The target is a UbiC transcription regulator-associated domain-containing protein from Paraburkholderia, possibly one domain of it: MLCVRKTIWMDDAPIMHDTTYLSPDIGNEVVDEFGERFVVDALVRHSIHVTKTHLVIDAAPASAEVEEIFGIPNGYPMLRRLYRMVTSDPGITVYGVLQAPFDRLACTVDFP

The starting binder is a nanobody: EVQLVESGGGLVQPGGSLRLSCVGSGRDYNLMRKGWYRQAPGQEPEFLARILRNDTLVYADSVKGRFTISRDLAKSTVYLQMDYLKPEDTAVYYCNAKLLGDPEEAWGQGTQVTVSS

In silico complex, binder last:
Amino acid sequence: MLCVRKTIWMDDAPIMHDTTYLSPDIGNEVVDEFGERFVVDALVRHSIHVTKTHLVIDAAPASAEVEEIFGIPNGYPMLRRLYRMVTSDPGITVYGVLQAPFDRLACTVDFP
Amino acid sequence: EVQLVESGGGLVQPGGSLRLSCVGSGRDYNLMRKGWYRQAPGQEPEFLARILRNDTLVYADSVKGRFTISRDLAKSTVYLQMDYLKPEDTAVYYCNAKLLGDPEEAWGQGTQVTVSS
């Protein structure tokens, strides 16, 4: 498995931190594109489509790494979005955790 | 042409730490993604870590939690912090850089890391 870590910034402040796990079978060309675009967008450019997404939204205390990234106190409450994506390639599943300090972001969901 | 020079290798006891440095220069250096690989005698090269232009970090599962890639833009330097070293980490460590879409990669000369009691 590869572990991909990315901090997302808005107005020169960190707002979210994403940790993604995926098979190295996805190829170096796809992984290198994560420097230019989001994971799903990189997958689509390589004809790999997400067919199902499983989400869990929860809260947990921040880890030391996340505390440093966001400049927050020890154990600060984090909003987390845990995801697992099944793709059109049966050998490729993408899963991970998106985190934000509880008071900097909210999750909204629109249903068709 | 991009030039890469590794340093910081050496002999360390199991459980110890080392920080490797890779100083880079050249016209395209700042546009390239940088990474670390290692090769033990008689084995294929192994990817360890990569830092992309947008500071996205990529780690192989074998070193997740023990190795940390970082950079100092002002010094044109990429680091590999290696903690909790094991005898299996004994290898020559190489710095690498590549432009997205370019088949050519730049490589340093390597620095030896030996983990032994």

The site has two parts. One is the target's N-terminal M1, the strand from L2 to K6 and nearby Y21. The other is a helical stretch from N28 to E36, rich in acidic side chains. The binder's CDR2 pairs with the strand and reaches toward the helix, which CDR1 and CDR3 also meet. Numbering is sequential along each chain and follows no antibody scheme.

All structures and outcomes here are computed, with each effect on binding judged from a model's assessment of the interface rather than measured. Every swap is in the binder, and each variant is compared with the reference, the best design so far.

## Variant 1: R33W and L100Q

In CDR1, R33 packs against target D32 and forms a salt bridge with it. In CDR3, L100 rests on target D32 and E36. Swapping them for tryptophan and glutamine makes the variant far less likely to bind, by the model. No reliable pose emerges. A bulky ring may fit poorly at 33, or a polar amide may be a poor substitute for leucine, but the two effects cannot be separated. The starting design remains the reference.

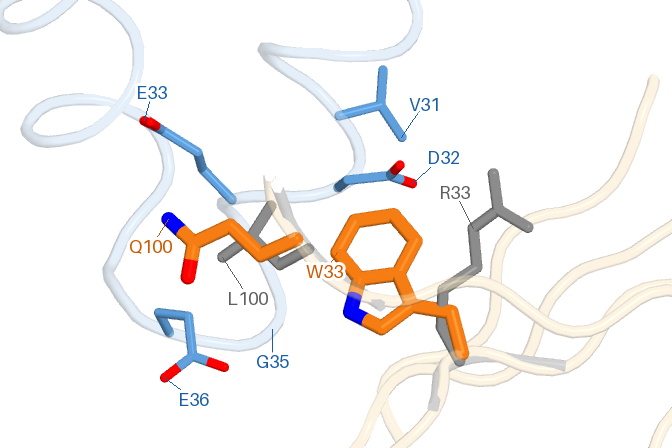
R33W and L100Q overlaid on the reference pose near target D32 and E36, with old side chains gray, new ones orange and target residues blue. Here and below, any dashes link polar atoms that lie close in one sampled model; the text counts only contacts that most of the models share.

## Variant 2: R53Y, V58A and Y59D

All three swaps lie in CDR2. R53 forms a salt bridge with target E36, and V58 nestles against target L2, V4 and V31. Y59 makes a backbone hydrogen bond with target C3 and lies against target R5. The variant ranks far lower and cannot be placed with confidence. It gives up a charge pair, much of a hydrophobic side chain and an aromatic ring, any of which could matter. None of the swaps is kept.

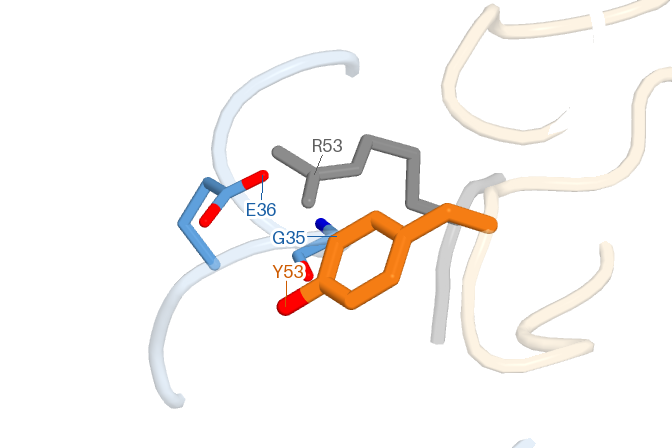
R53Y superimposed on the reference pose beside target G35 and E36.

## Variant 3: D55S and Y59P

D55 in CDR2 only grazes target R5, while Y59 pairs with the backbone of target C3. With serine and proline in their places, predicted affinity falls sharply, and the model finds no dependable pose. Proline is the likelier cause, since it lacks an amide hydrogen and tends to distort paired strands. The reference stands.

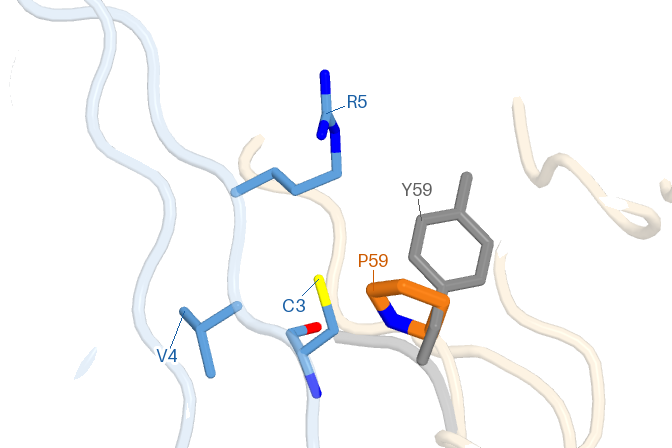
Y59P placed on the reference pose next to target C3, V4 and R5.

## Variant 4: T56H and Y59L

T56 in CDR2 lightly touches target V4, R5, K6 and F34, and Y59 lies along target R5. This pair of swaps is far inferior by the score, again leaving the pose uncertain. Leucine can still make backbone hydrogen bonds, so the trouble may be the missing flat ring at 59, or crowding by histidine at 56. Both are discarded.

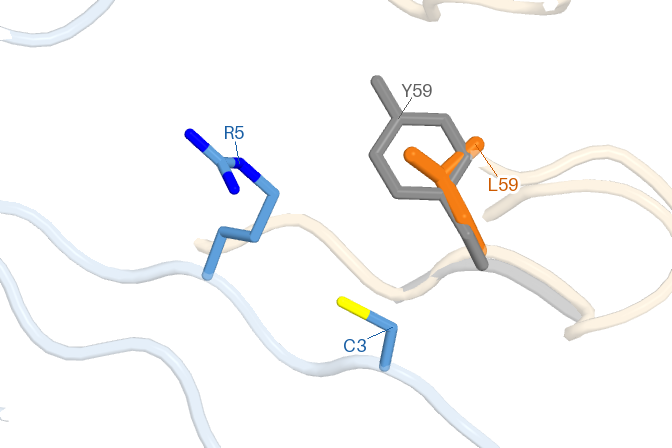
Y59L overlaid on the reference pose by target C3 and R5.

## Variant 5: R53K, T56V and K98R

R53 pairs with target E36, T56 has only glancing contacts, and K98 in CDR3 just reaches target D32. Together these conservative swaps are expected to enhance affinity greatly, and the variant becomes the reference.

K53 keeps the salt bridge and also packs against target G35. V56 settles onto target K6, F34 and G35, plausibly because a methyl group suits this partly nonpolar surface better than threonine's hydroxyl. R98 forms salt bridges with target E29 and D32, as its broad guanidinium group is well suited to do. These gains seem to outweigh the loss of some contacts from binder N54 and the approach of binder K64 to the like-charged target R5. No single swap can take the credit.

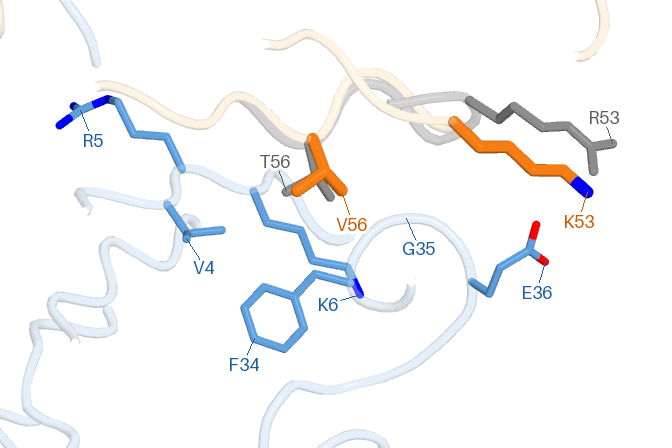
T56V and R53K with target K6, F34, G35 and E36.

## Variant 6: L52T and L100I

L52 in CDR2 covers target D32, F34 and G35, while L100 lies across target D32, E33 and E36. With threonine and isoleucine, the design ranks far below the reference and has no trustworthy pose. Both replacements branch close to the backbone, and threonine is also shorter and more polar, so they may cover the helix less well than leucine. Both leucines stay.

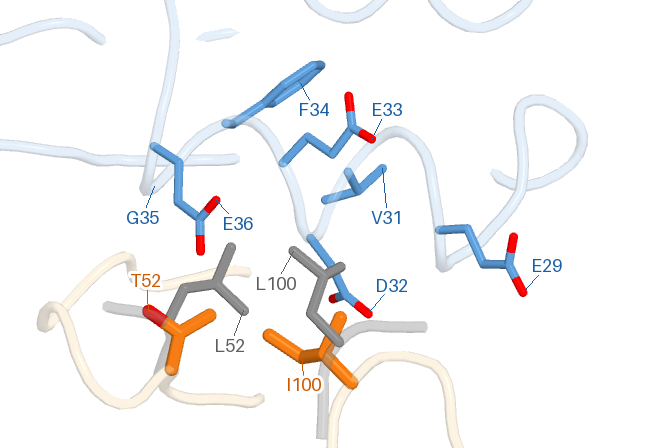
L52T and L100I near the target helix, including D32, E33, F34, G35 and E36.

## Variant 7: V56I and Y59F

V56 sits against target K6, F34 and G35, and Y59 contacts target C3 and R5. Adding a carbon at 56 and removing the hydroxyl at 59 lowers predicted affinity, so the reference is unchanged.

F59 preserves the tyrosine's contacts, but I56 packs only on target K6. Binder N54 also loses its hydrogen bond to target G35, and binder V58 leaves target L2. This pattern suggests that isoleucine is too large and nudges CDR2 out of place.

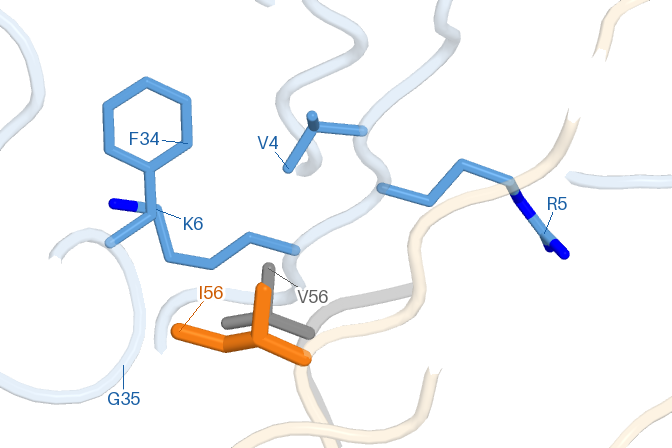
V56I among target V4, R5, K6, F34 and G35.

## Variant 8: K53T, L57Y and G101D

K53 contacts target G35 and E36, L57 in CDR2 pairs with the backbone of target R5, and G101 in CDR3 brushes target E29. The variant is inferior by the score and is set aside.

Y57 retains the backbone bond, and D101 makes no stable contact. T53 still touches target G35 but cannot form the salt bridge to target E36. Binder R33 picks up that bridge, while binder R50 loses its bonds to target N28 and D32. Removing a positive charge and adding a negative one probably suits the acidic helix poorly.

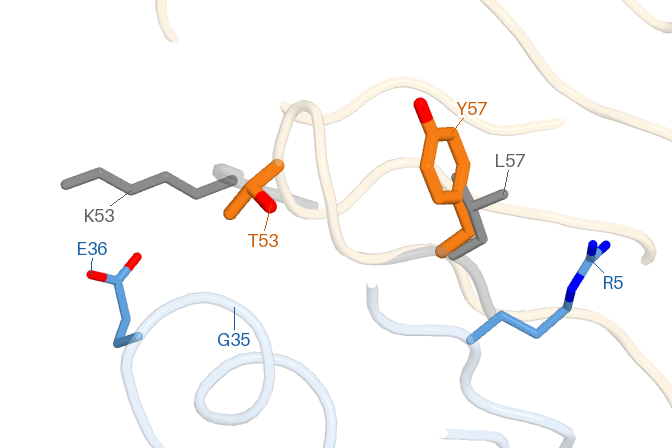
L57Y and K53T with target R5, G35 and E36.

## Variant 9: R33S and Y59F

R33 forms a salt bridge with target D32, and Y59 lies against target C3 and R5. With serine and phenylalanine, the design is more likely to bind, by the model, and takes over as the reference.

S33 hardly touches the target, and F59 makes the same contacts as tyrosine. Binder R98 now packs against target N28 and D32 and hydrogen bonds to N28. Meanwhile, binder R50 releases both residues, and binder L52 leaves target D32. A small side chain at 33 may relieve crowding among arginines and let R98 settle, although a contribution from F59 cannot be excluded.

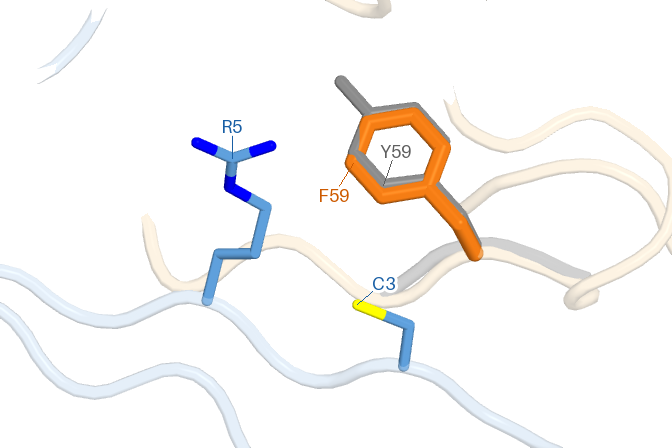
Y59F beside target C3 and R5.

## Variant 10: K53R, F59Y and R98K

These swaps restore the starting residues at three positions. In the reference, K53 pairs with target E36, F59 contacts target C3 and R5, and R98 engages target N28 and D32. Predicted affinity drops steeply, and no convincing pose is found. Charge is conserved throughout, so side-chain shape and hydrogen bonding probably matter as well. The reversions are dropped.

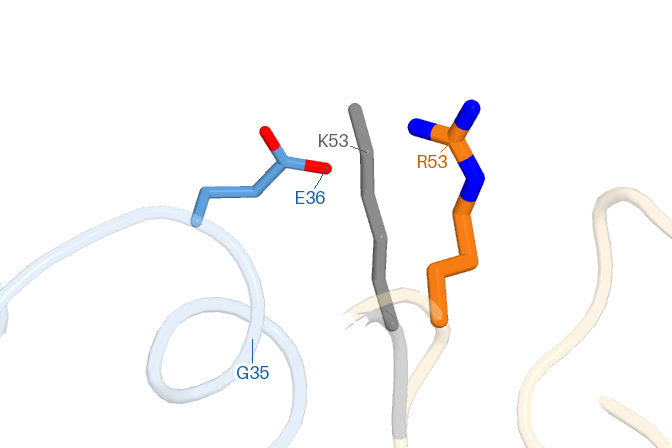
K53R superimposed on the reference pose near target G35 and E36.

## Variant 11: D55W and L57M

D55 grazes target R5, and L57 bonds to that residue's backbone. The variant carrying tryptophan and methionine ranks lower and is not retained. W55 likewise only grazes target R5, and M57 keeps the backbone bond, so the contacts do not explain the decline.

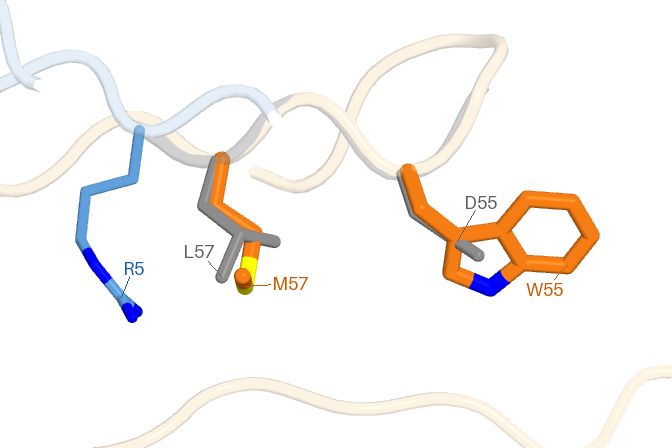
D55W and L57M alongside target R5.

## Variant 12: R98K and L100R

In CDR3, R98 holds target N28 and D32, and L100 spans target D32, E33 and E36. These swaps are expected to reduce affinity substantially, and the reference stays.

K98 keeps the salt bridge to target D32 but loses the packing and the hydrogen bond to target N28. R100 forms salt bridges with target E33 and E36, yet it also approaches the positive target R37 and R45, and binder K53 loses its own bridge to target E36. The added charge may therefore bring repulsion and competition that offset its new pairings.

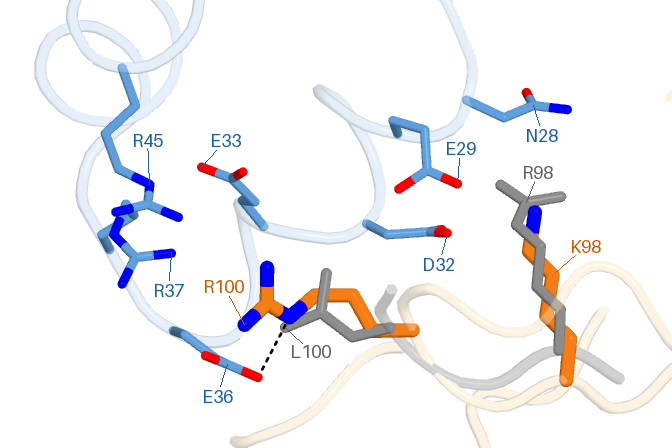
R98K and L100R with target N28, D32, E33, E36, R37 and R45.

## Variant 13: F59Y and R98K

F59 contacts target C3 and R5, while R98 is anchored on target N28 and D32. Reverting these two, with K53 left in place, gives a design far inferior by the score, so neither swap is adopted.

Y59 reproduces the phenylalanine's contacts, whereas K98 again retains only the salt bridge. Lysine at 98 is common to variants 10, 12 and 13, which suggests that arginine's packing and hydrogen bonding matter beyond its charge.

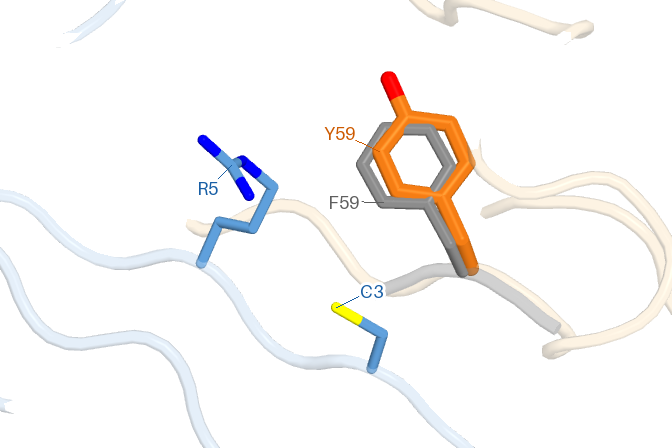
F59Y next to target C3 and R5.

## Variant 14: V56Q and V58S

V56 packs against target K6, F34 and G35, and V58 against target L2, V4 and V31. With both made polar, the design is much less likely to bind, by the model, and its pose is unresolved. The valines probably provide close-fitting hydrophobic contact that a longer glutamine and a smaller serine cannot match. Both valines remain.

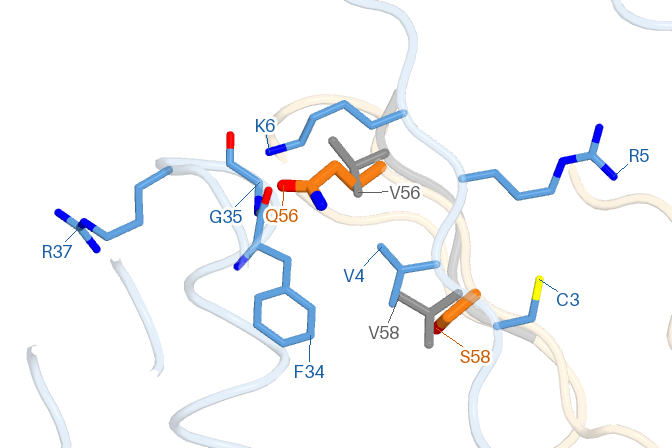
V56Q and V58S overlaid on the reference pose near target V4, K6, F34 and G35.

## Variant 15: M32T and L99K

Neither M32 in CDR1 nor L99 in CDR3 makes a steady contact with the target. Predicted affinity rises when they become threonine and lysine, and this variant is the new reference. The new residues also stay clear of the target, so direct contacts offer no explanation. An effect on loop shape, or longer-range attraction to the acidic helix, is possible.

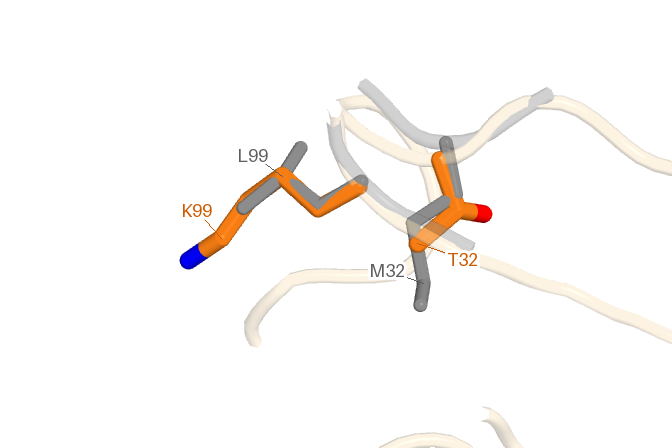
M32T and L99K, with no target residue near enough to be drawn.

## Variant 16: K53R, V56I and L100I

K53 contacts target G35 and E36, V56 packs against target K6, F34 and G35, and L100 covers target D32, E33 and E36. The three swaps rank far lower together and are not carried forward.

Each replacement gives up a contact with the target. R53 keeps the salt bridge but leaves G35, I56 leaves F34, and I100 leaves E36. Even chemically similar side chains appear to fit this surface less closely.

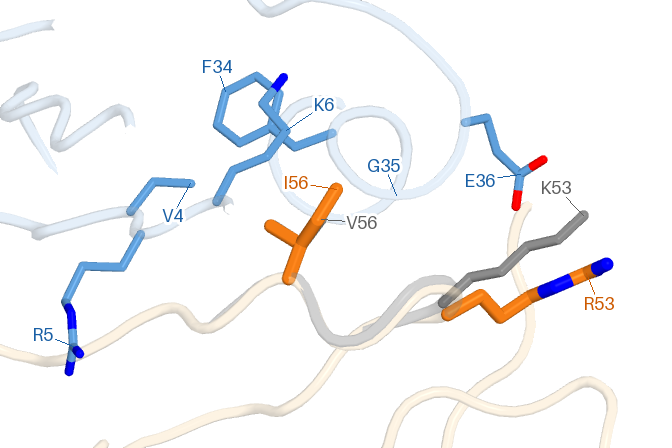
V56I and K53R with target K6, F34, G35 and E36.

## The resulting design

The best design overall is variant 15: EVQLVESGGGLVQPGGSLRLSCVGSGRDYNLTSKGWYRQAPGQEPEFLARILKNDVLVFADSVKGRFTISRDLAKSTVYLQMDYLKPEDTAVYYCNARKLGDPEEAWGQGTQVTVSS

It carries M32T, R33S, R53K, T56V, Y59F, K98R and L99K. It ranks far above the starting nanobody, and its interface is predicted with confidence.

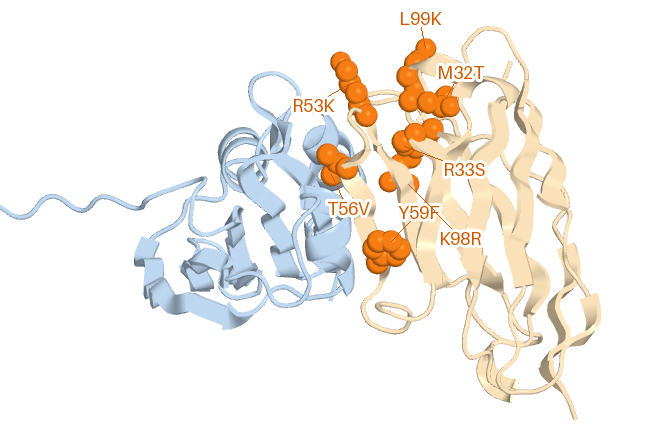
The final complex, with the target pale blue, the binder pale orange and side chains that differ from the start as orange spheres.

## What the target wants

Along the target strand, the predictions favor backbone pairing from binder positions 57, 59 and 61 to target R5, C3 and M1, with an aromatic ring at 59. Binder V58 supplies hydrophobic packing against target L2, V4 and V31, flanked by framework F47 on target L2 and framework K64 on target C3 and Y21. Near target F34 and G35, the preferred binder residues are leucine at 52 and a compact valine at 56, with N54 bonding to the backbone of target G35.

On the acidic helix, the predictions favor well-placed positive charges: arginine at binder position 98 for target N28 and D32, and lysine at 53 for target E36. Leucine suits position 100, and a small residue at 33 works alongside R98.

Because the swaps were made in groups, these preferences remain inferences. The predictions argue against proline or other nonaromatic residues at 59, larger side chains at 56, small or polar ones at 52 and 58, lysine at 98, and an extra positive charge at 100, close to target R37 and R45.